# Designing a minibinder against a Brassicaceae C2 domain-containing protein

The target, a C2 domain-containing protein from Brassicaceae, or possibly one domain of it: MSRESLLSAEKPTPRERLGVSSASALGQKGMTTRKLEITAVSAEGLLIGGKPVKKNAFVAFDIAGNYSNRAMRTEVCGDHPVWKENLETEFSLPPEKKEGFMYVRVYCEISGGKDKHVGTARVPIKDFTGEYAPEGFLQCLSYRLWDDYGKRNGIVNFSARIVPVSKPGLRPFWLR

The starting design, a 70-residue minibinder: MIRFDIIEEDGRLIINLFEDDDPVMSTSVEKGNTNSLKQFLKFLKPEQRKEVLRRIKPYLEELGIDPEDF

Folding the sequences together gives this model.
């Protein structure tokens, strides 16, 4: 049963008690606010009902609980699930012992304004932080997507970089 | 000058690329998820891609990953 690899059912938190430090958003002892820069690149092998998904797909990046509210998302794609969109958000580092995950969710907009979930990747935050991915590098990342039934459904490709908030945003090297 | 560091960590292989000692990009590969490496290789010149694959081949084989998939 590979459904558990998605872990969409999450423990709410102790971590919500973290952020209320003295200096508003930045004041936690031993923690720093960082900027996460993501380039949402593309997805491959997406199916709905056995049929390839080519149009109207978008991808959303959700770092649960570390930043106060909103998943970052792309616009819907044109003829292929290719976005090459730069997204950014802030979050606190290091996370407590819980580590945490970023959820990368691919949807397809359906007629009538609804979104059909195509698949989700549960990405350990350590995969793009300093422990496994040295700071200063643009991390090329790809993950298997899992649908609502725990079945594999395609792959999502993106890049990630963690930078201090006081520095200007960095660009992926393929945009240079 | 392009240089690669290869690090084994937690059942995965991490590949770090430097240009003139500046960090440029990084990727990882593990059994069951090889697409990050495929994406990374697309940005290398053919000779660089061959060299990376040559160096990581023994590690891929230890991880149960077919080097011919790349």
């Amino acid at each position: 049963m590979s459904r558990e690899s998605l872990l969409s059912a999450e423990k709410p938190t102790p971590r919500e008690r973290l952020g209320v430090s003295s200096a508003s958003a930045l004041g936690q002892k031993g923690m720093t606010t960082r900027k996460l820069e993501i380039t949402a690149v593309s997805a491959e092998g997406l199916l709905i009902g056995g049929k390839p998904v080519k149009k109207n797909a978008f991808v959303a990046f959700d770092i649960a609980g570390n930043y106060s509210n909103r998943a970052m998302r792309t616009e819907v794609c044109g003829d292929h699930p290719v976005w090459k969109e730069n997204l950014e958000t802030e979050f606190s580092l290091p996370p407590e012992k819980k580590e945490g995950f970023m959820y990368v969710r691919v949807y397809c907009e359906i007629s009538g304004g609804k979104d059909k979930h195509v698949g989700t990747a549960r990405v350990p935050i350590k995969d793009f932080t300093g422990e496994y991915a040295p700071e200063g590098f643009l991390q090329c990342l790809s993950y298997r997507l899992w649908d609502d039934y725990g079945k594999r459904n395609g792959i999502v490709n993106f890049s990630a970089r963690i930078v201090p908030v006081s520095k200007p945003g960095l660009r992926p090297f393929w945009l240079r | 000058m392009i240089r690669f560091d290869i690090i084994e960590e937690d059942g995965r292989l991490i590949i770090n690329l430097f240009e003139d000692d500046d960090p440029v990009m990084s990727t990882s590969v593990e059994k069951g998820n090889t697409n990050s490496l495929k994406q990374f290789l697309k940005f290398l010149k053919p000779e660089q891609r061959k060299e990376v694959l040559r160096r990581i081949k023994p590690y891929l084989e230890e991880l149960g990953i077919d080097p011919e998939d790349f």

The site combined a strand edge with a neighbouring aromatic loop. The binder's third strand made backbone hydrogen bonds with target L138 and C140, while side chains from its sheet rested against Y132 and F137 in the target loop. The binder's first helix lay across target residues C140 to S142 and reached I155, N157, F173 and W174. Nothing here was measured at the bench: the structures and all changes in binding are a model's predictions.

1. The first variant combined E9L, L17D, F18W and F40Y, and predicted binding was weaker than for the starting design. Binder E9 had rested on target Y132, F18 on target F137 and F40 on target C140, while L17 only grazed the target. The variant could not be placed reliably. Aspartate is a poor strand former and may have unsettled the second strand, but no swap was isolated.

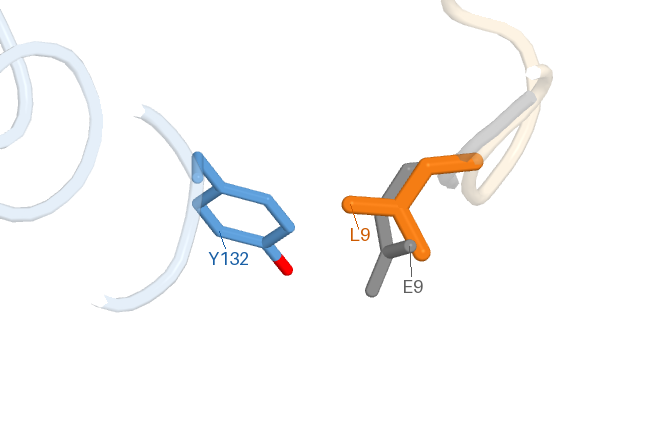
E9L beside target Y132, with the variant laid onto the earlier pose, the old side chain in gray, the new in orange and the target in blue. Throughout, dashed lines are the polar contacts of just the one model drawn; the text goes by what most predictions agree on, which may be fewer bonds.

2. With R12F and M25N, the modelled interface deteriorated relative to the starting design. R12, on the binder's second strand, had formed a salt bridge with target D127, and M25, on the third, had leaned on target F173. No dependable pose emerged. Phenylalanine cannot pair with a charge and asparagine is a poor partner for a hydrophobic surface, so either swap could have contributed.

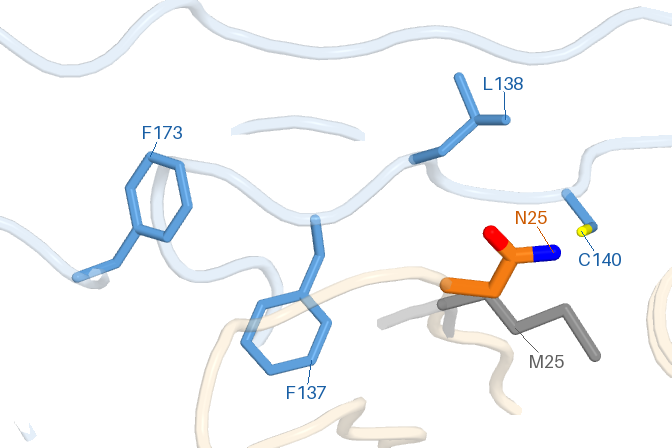
M25N with target F137, L138, C140 and F173.

3. L17M with S26A gave stronger predicted binding, and this variant became the best design so far. Binder M17 brushed target F137 as the leucine had. A26, on the binder's third strand, kept the serine's contact with that ring and its backbone bonds to target L138 and C140. Alanine may suit an aromatic neighbour better than serine does, but the unchanged contacts neither explain the gain nor assign it to one swap.

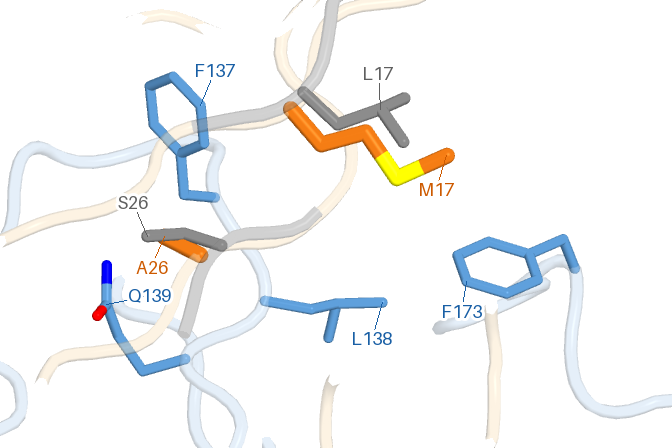
S26A and L17M with target F137, L138, Q139 and F173.

4. M25W and K31Y together made predicted binding much weaker. In the best design so far, binder M25 only skimmed target F137, L138 and C140; the tryptophan settled against L138. Binder loop position 31 had no lasting contact either way. The pose moved, taking binder F43 off target W174 and bringing binder E30 near the similarly charged target D127. The bulky indole may have been accommodated only by displacing the binder.

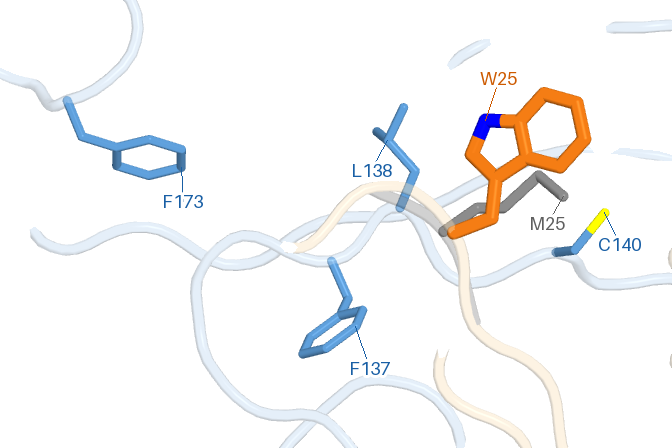
M25W alongside target F137, L138, C140 and F173.

5. When N16W was paired with the reversion A26S, the modelled interface deteriorated sharply. Binder N16 and A26 had both contacted target F137 from adjacent strands, and the variant had no trustworthy placement. Serine had been compatible with the starting pose, so crowding by tryptophan is the likelier explanation, although it was not tested alone.

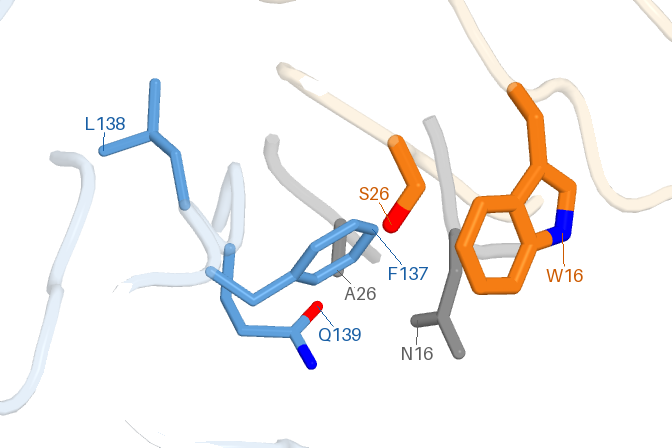
A26S and N16W with target F137, L138 and Q139.

6. The single swap Q39M made predicted binding much stronger and was carried forward. From the binder's first helix, glutamine had touched target C140 and N157 and hydrogen-bonded to the latter. Methionine gave up that bond but kept both neighbours and added target L141, S142 and F158. A flexible, nonpolar side chain apparently fitted this face of the target's sheet well enough to outweigh the polar contact.

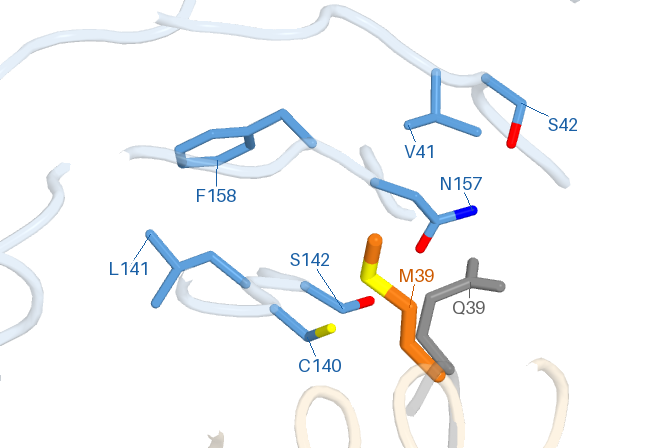
Q39M among target C140, L141, S142, N157 and F158.

7. F18Y alone left predicted binding essentially unchanged and was not retained. Either ring, projecting from the binder's second strand, lay against target F137. The added hydroxyl found no hydrogen-bonding partner on the target, which suggests that the shared ring provided the contact.

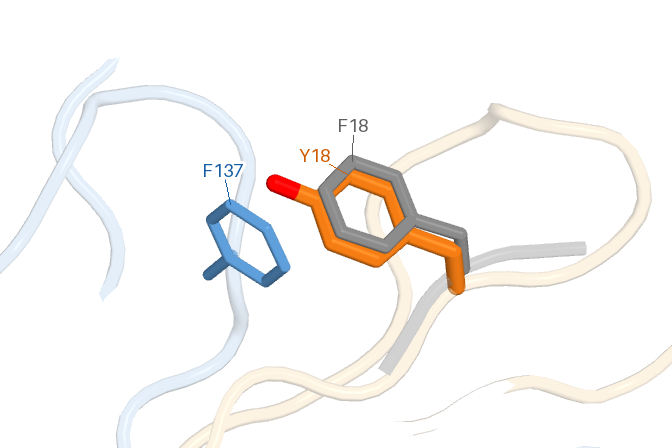
F18Y next to target F137.

8. A variant carrying F18L and F40R had far weaker predicted binding than the best design so far. The swaps removed the rings lying on target F137 and C140, respectively, and the model could not settle on a pose. Placing a charge where the binder's helix met the target strand was plausibly costly, though the smaller side chain at binder position 18 may also have mattered.

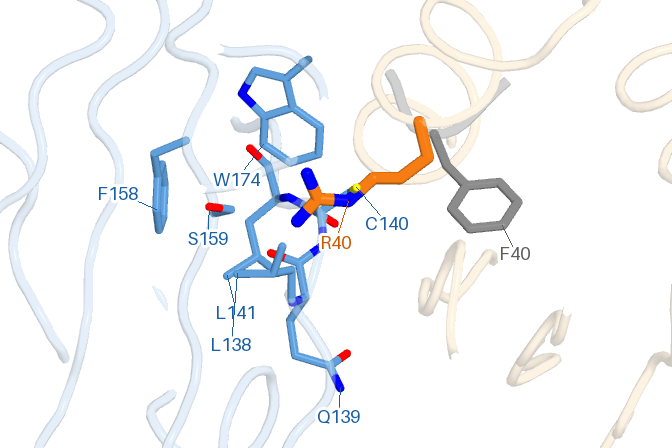
F40R, with the variant laid onto the earlier pose, near target L138, C140, L141, F158 and W174.

9. E9W, F18M, P23A and F40W came together, and the modelled interface deteriorated badly. The original side chains had covered much of the site: E9 on target Y132, F18 on target F137, P23 on target G136 and F137, and F40 on target C140. With so many shapes altered and no reliable pose to inspect, the loss cannot be traced to any one swap.

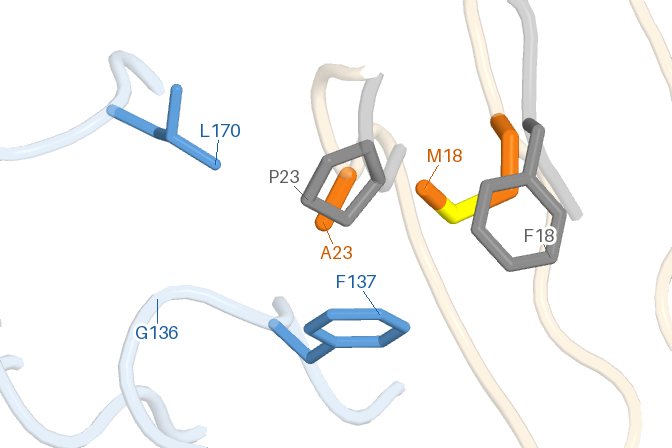
P23A and F18M with target G136, F137 and L170.

10. With E9K, F18Y, D21G and N33Q, the modelled interface improved, and all four entered the best design so far. K9, on the binder's first strand, stayed against target Y132 and added a salt bridge to target E131. In a binder loop, N33 had scarcely reached target S142 and Y143, whereas the longer glutamine hydrogen-bonded to the S142 backbone and rested on Y143. Binder Y18 remained on target F137, and binder loop position 21 made no consistent contact before or after. Since F18Y alone had been neutral, the new contacts from E9K and N33Q are plausible sources of the gain, though neither was isolated.

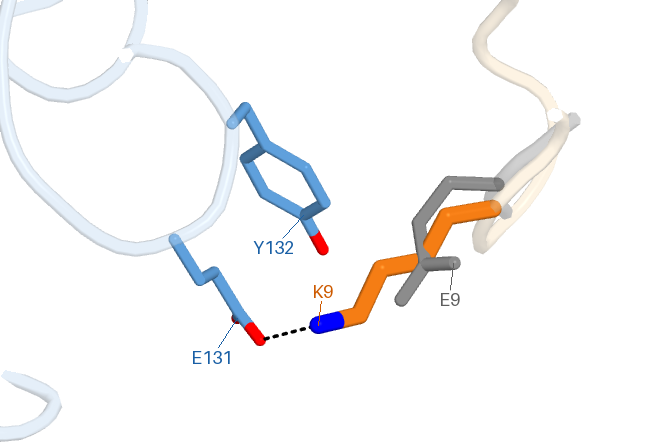
E9K with target E131 and Y132.

11. V24W made no appreciable difference to predicted binding, so valine stayed. On the binder's third strand, both residues made the backbone bond to target L138. Valine's side chain met target F173, while tryptophan's met target L7 and L138, apparently an even trade.

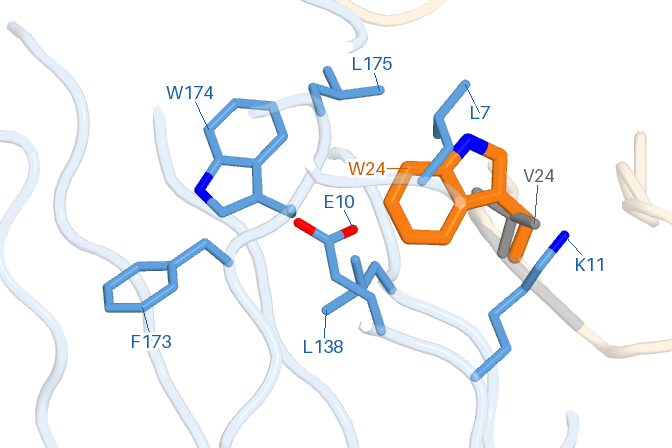
V24W, with the old binder laid onto the new pose, among target L7, L138, F173 and W174.

12. After the lone swap A26E, predicted binding was far weaker. Glutamate preserved alanine's contact with target F137 and the strand pairing, and even added a hydrogen bond to target Q139. But the binder shifted: its D10 no longer packed against target Y132, and its R12 lost the salt bridge to target D127, while also leaving the like-charged target K126. The longer, charged side chain probably could not fit without disturbing these outlying contacts.

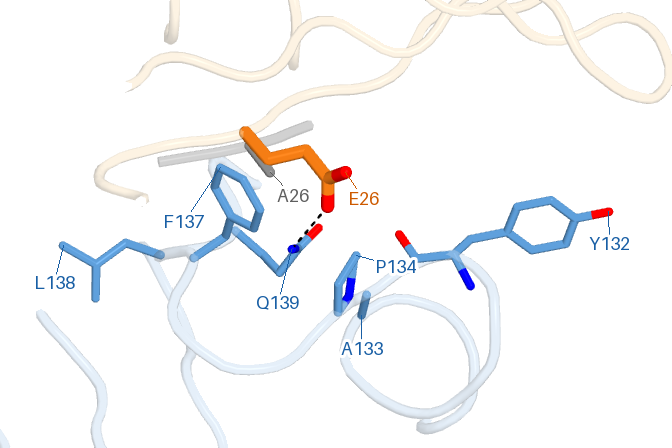
A26E with target Y132, P134, F137, L138 and Q139.

13. Combining R12Q, N16S, M25L and S36P caused the modelled interface to deteriorate severely. Binder R12 had engaged target D127 and Y132, N16 had touched target F137, and M25 had lain against target L138, C140 and F173. Binder S36 had contacted target L141 and hydrogen-bonded to the backbone of target S142. The variant's position was too uncertain to read. Losing the salt bridge may have hurt, as may putting proline, which lacks serine's hydrogen-bond donors, into the first helix.

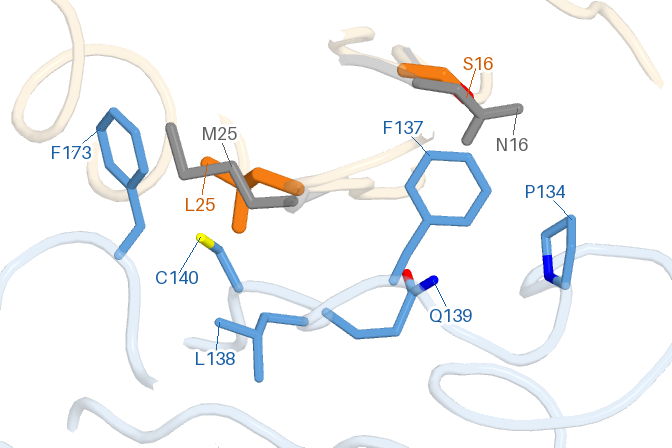
M25L and N16S, with the variant laid onto the earlier pose, near target F137, L138, C140 and F173.

14. N35A and F40V, both in the binder's first helix, left predicted binding much weaker. The asparagine had rested on target S142 and the phenylalanine on target C140. No convincing pose was found. Both replacements are smaller and may have left gaps, and valine is also less comfortable in a helix.

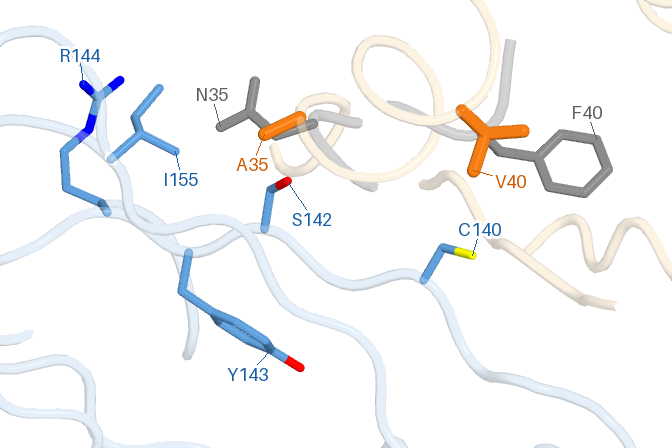
N35A and F40V with target C140, S142, Y143, R144 and I155.

15. With I14M, the modelled interface held about steady, and the swap was not kept. Methionine, on the binder's second strand, maintained isoleucine's contact with target Y132 and also reached target P134. Meanwhile binder M25 came off target L138, so the gain and loss may have cancelled.

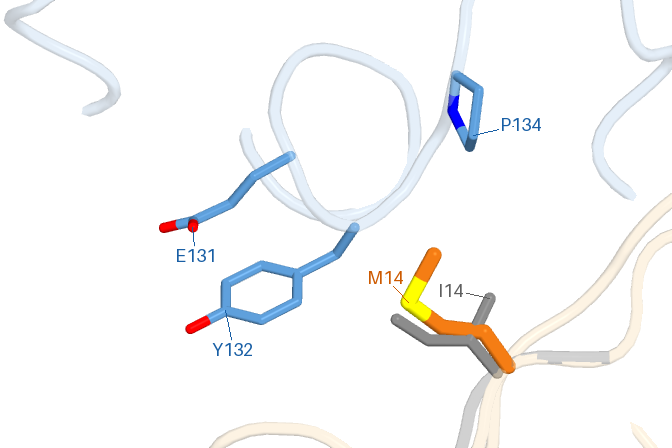
I14M beside target E131, Y132 and P134.

The best design overall was variant 10, which carried E9K, L17M, F18Y, D21G, S26A, N33Q and Q39M. Its interface was modelled with confidence, and its predicted binding was much stronger than that of the starting design.

The final sequence: MIRFDIIEKDGRLIINMYEDGDPVMATSVEKGQTNSLKMFLKFLKPEQRKEVLRRIKPYLEELGIDPEDF

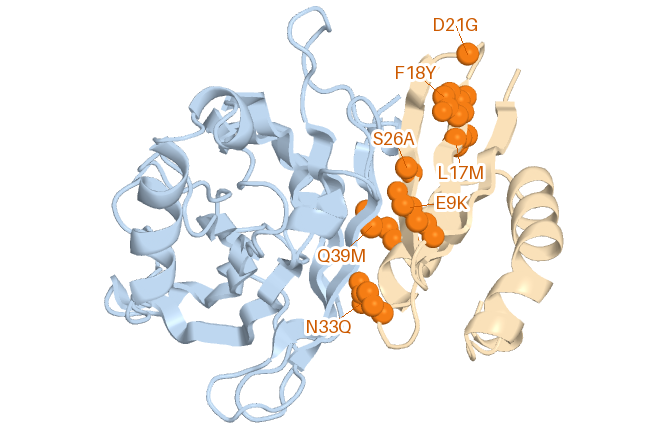
The whole final complex, with the target in pale blue, the binder in pale orange and the side chains that differ from the start as orange spheres.

Against this target, the predictions favor a binder strand that pairs with target L138 and C140 through positions 24 to 27, with a small residue such as alanine at 26. On the binder's helix they favor methionine at 39, the clearest single gain, spread across the target's sheet. Around target F137, binder position 18 accepts phenylalanine or tyrosine, supported by N16 and P23, while isoleucine or methionine at 14 covers target Y132. At the edges, the best model sets binder K9 and R12 opposite target E131 and D127, with binder Q33 and S36 bonded to the backbone of target S142, though their individual contributions are unknown.

The predictions argue against glutamate at binder position 26. Less certainly, because these swaps came in combinations, they also argue against tryptophan at 16 or 25 and against replacing binder R12, M25 or F40. They favor new contacts that leave the existing pose intact.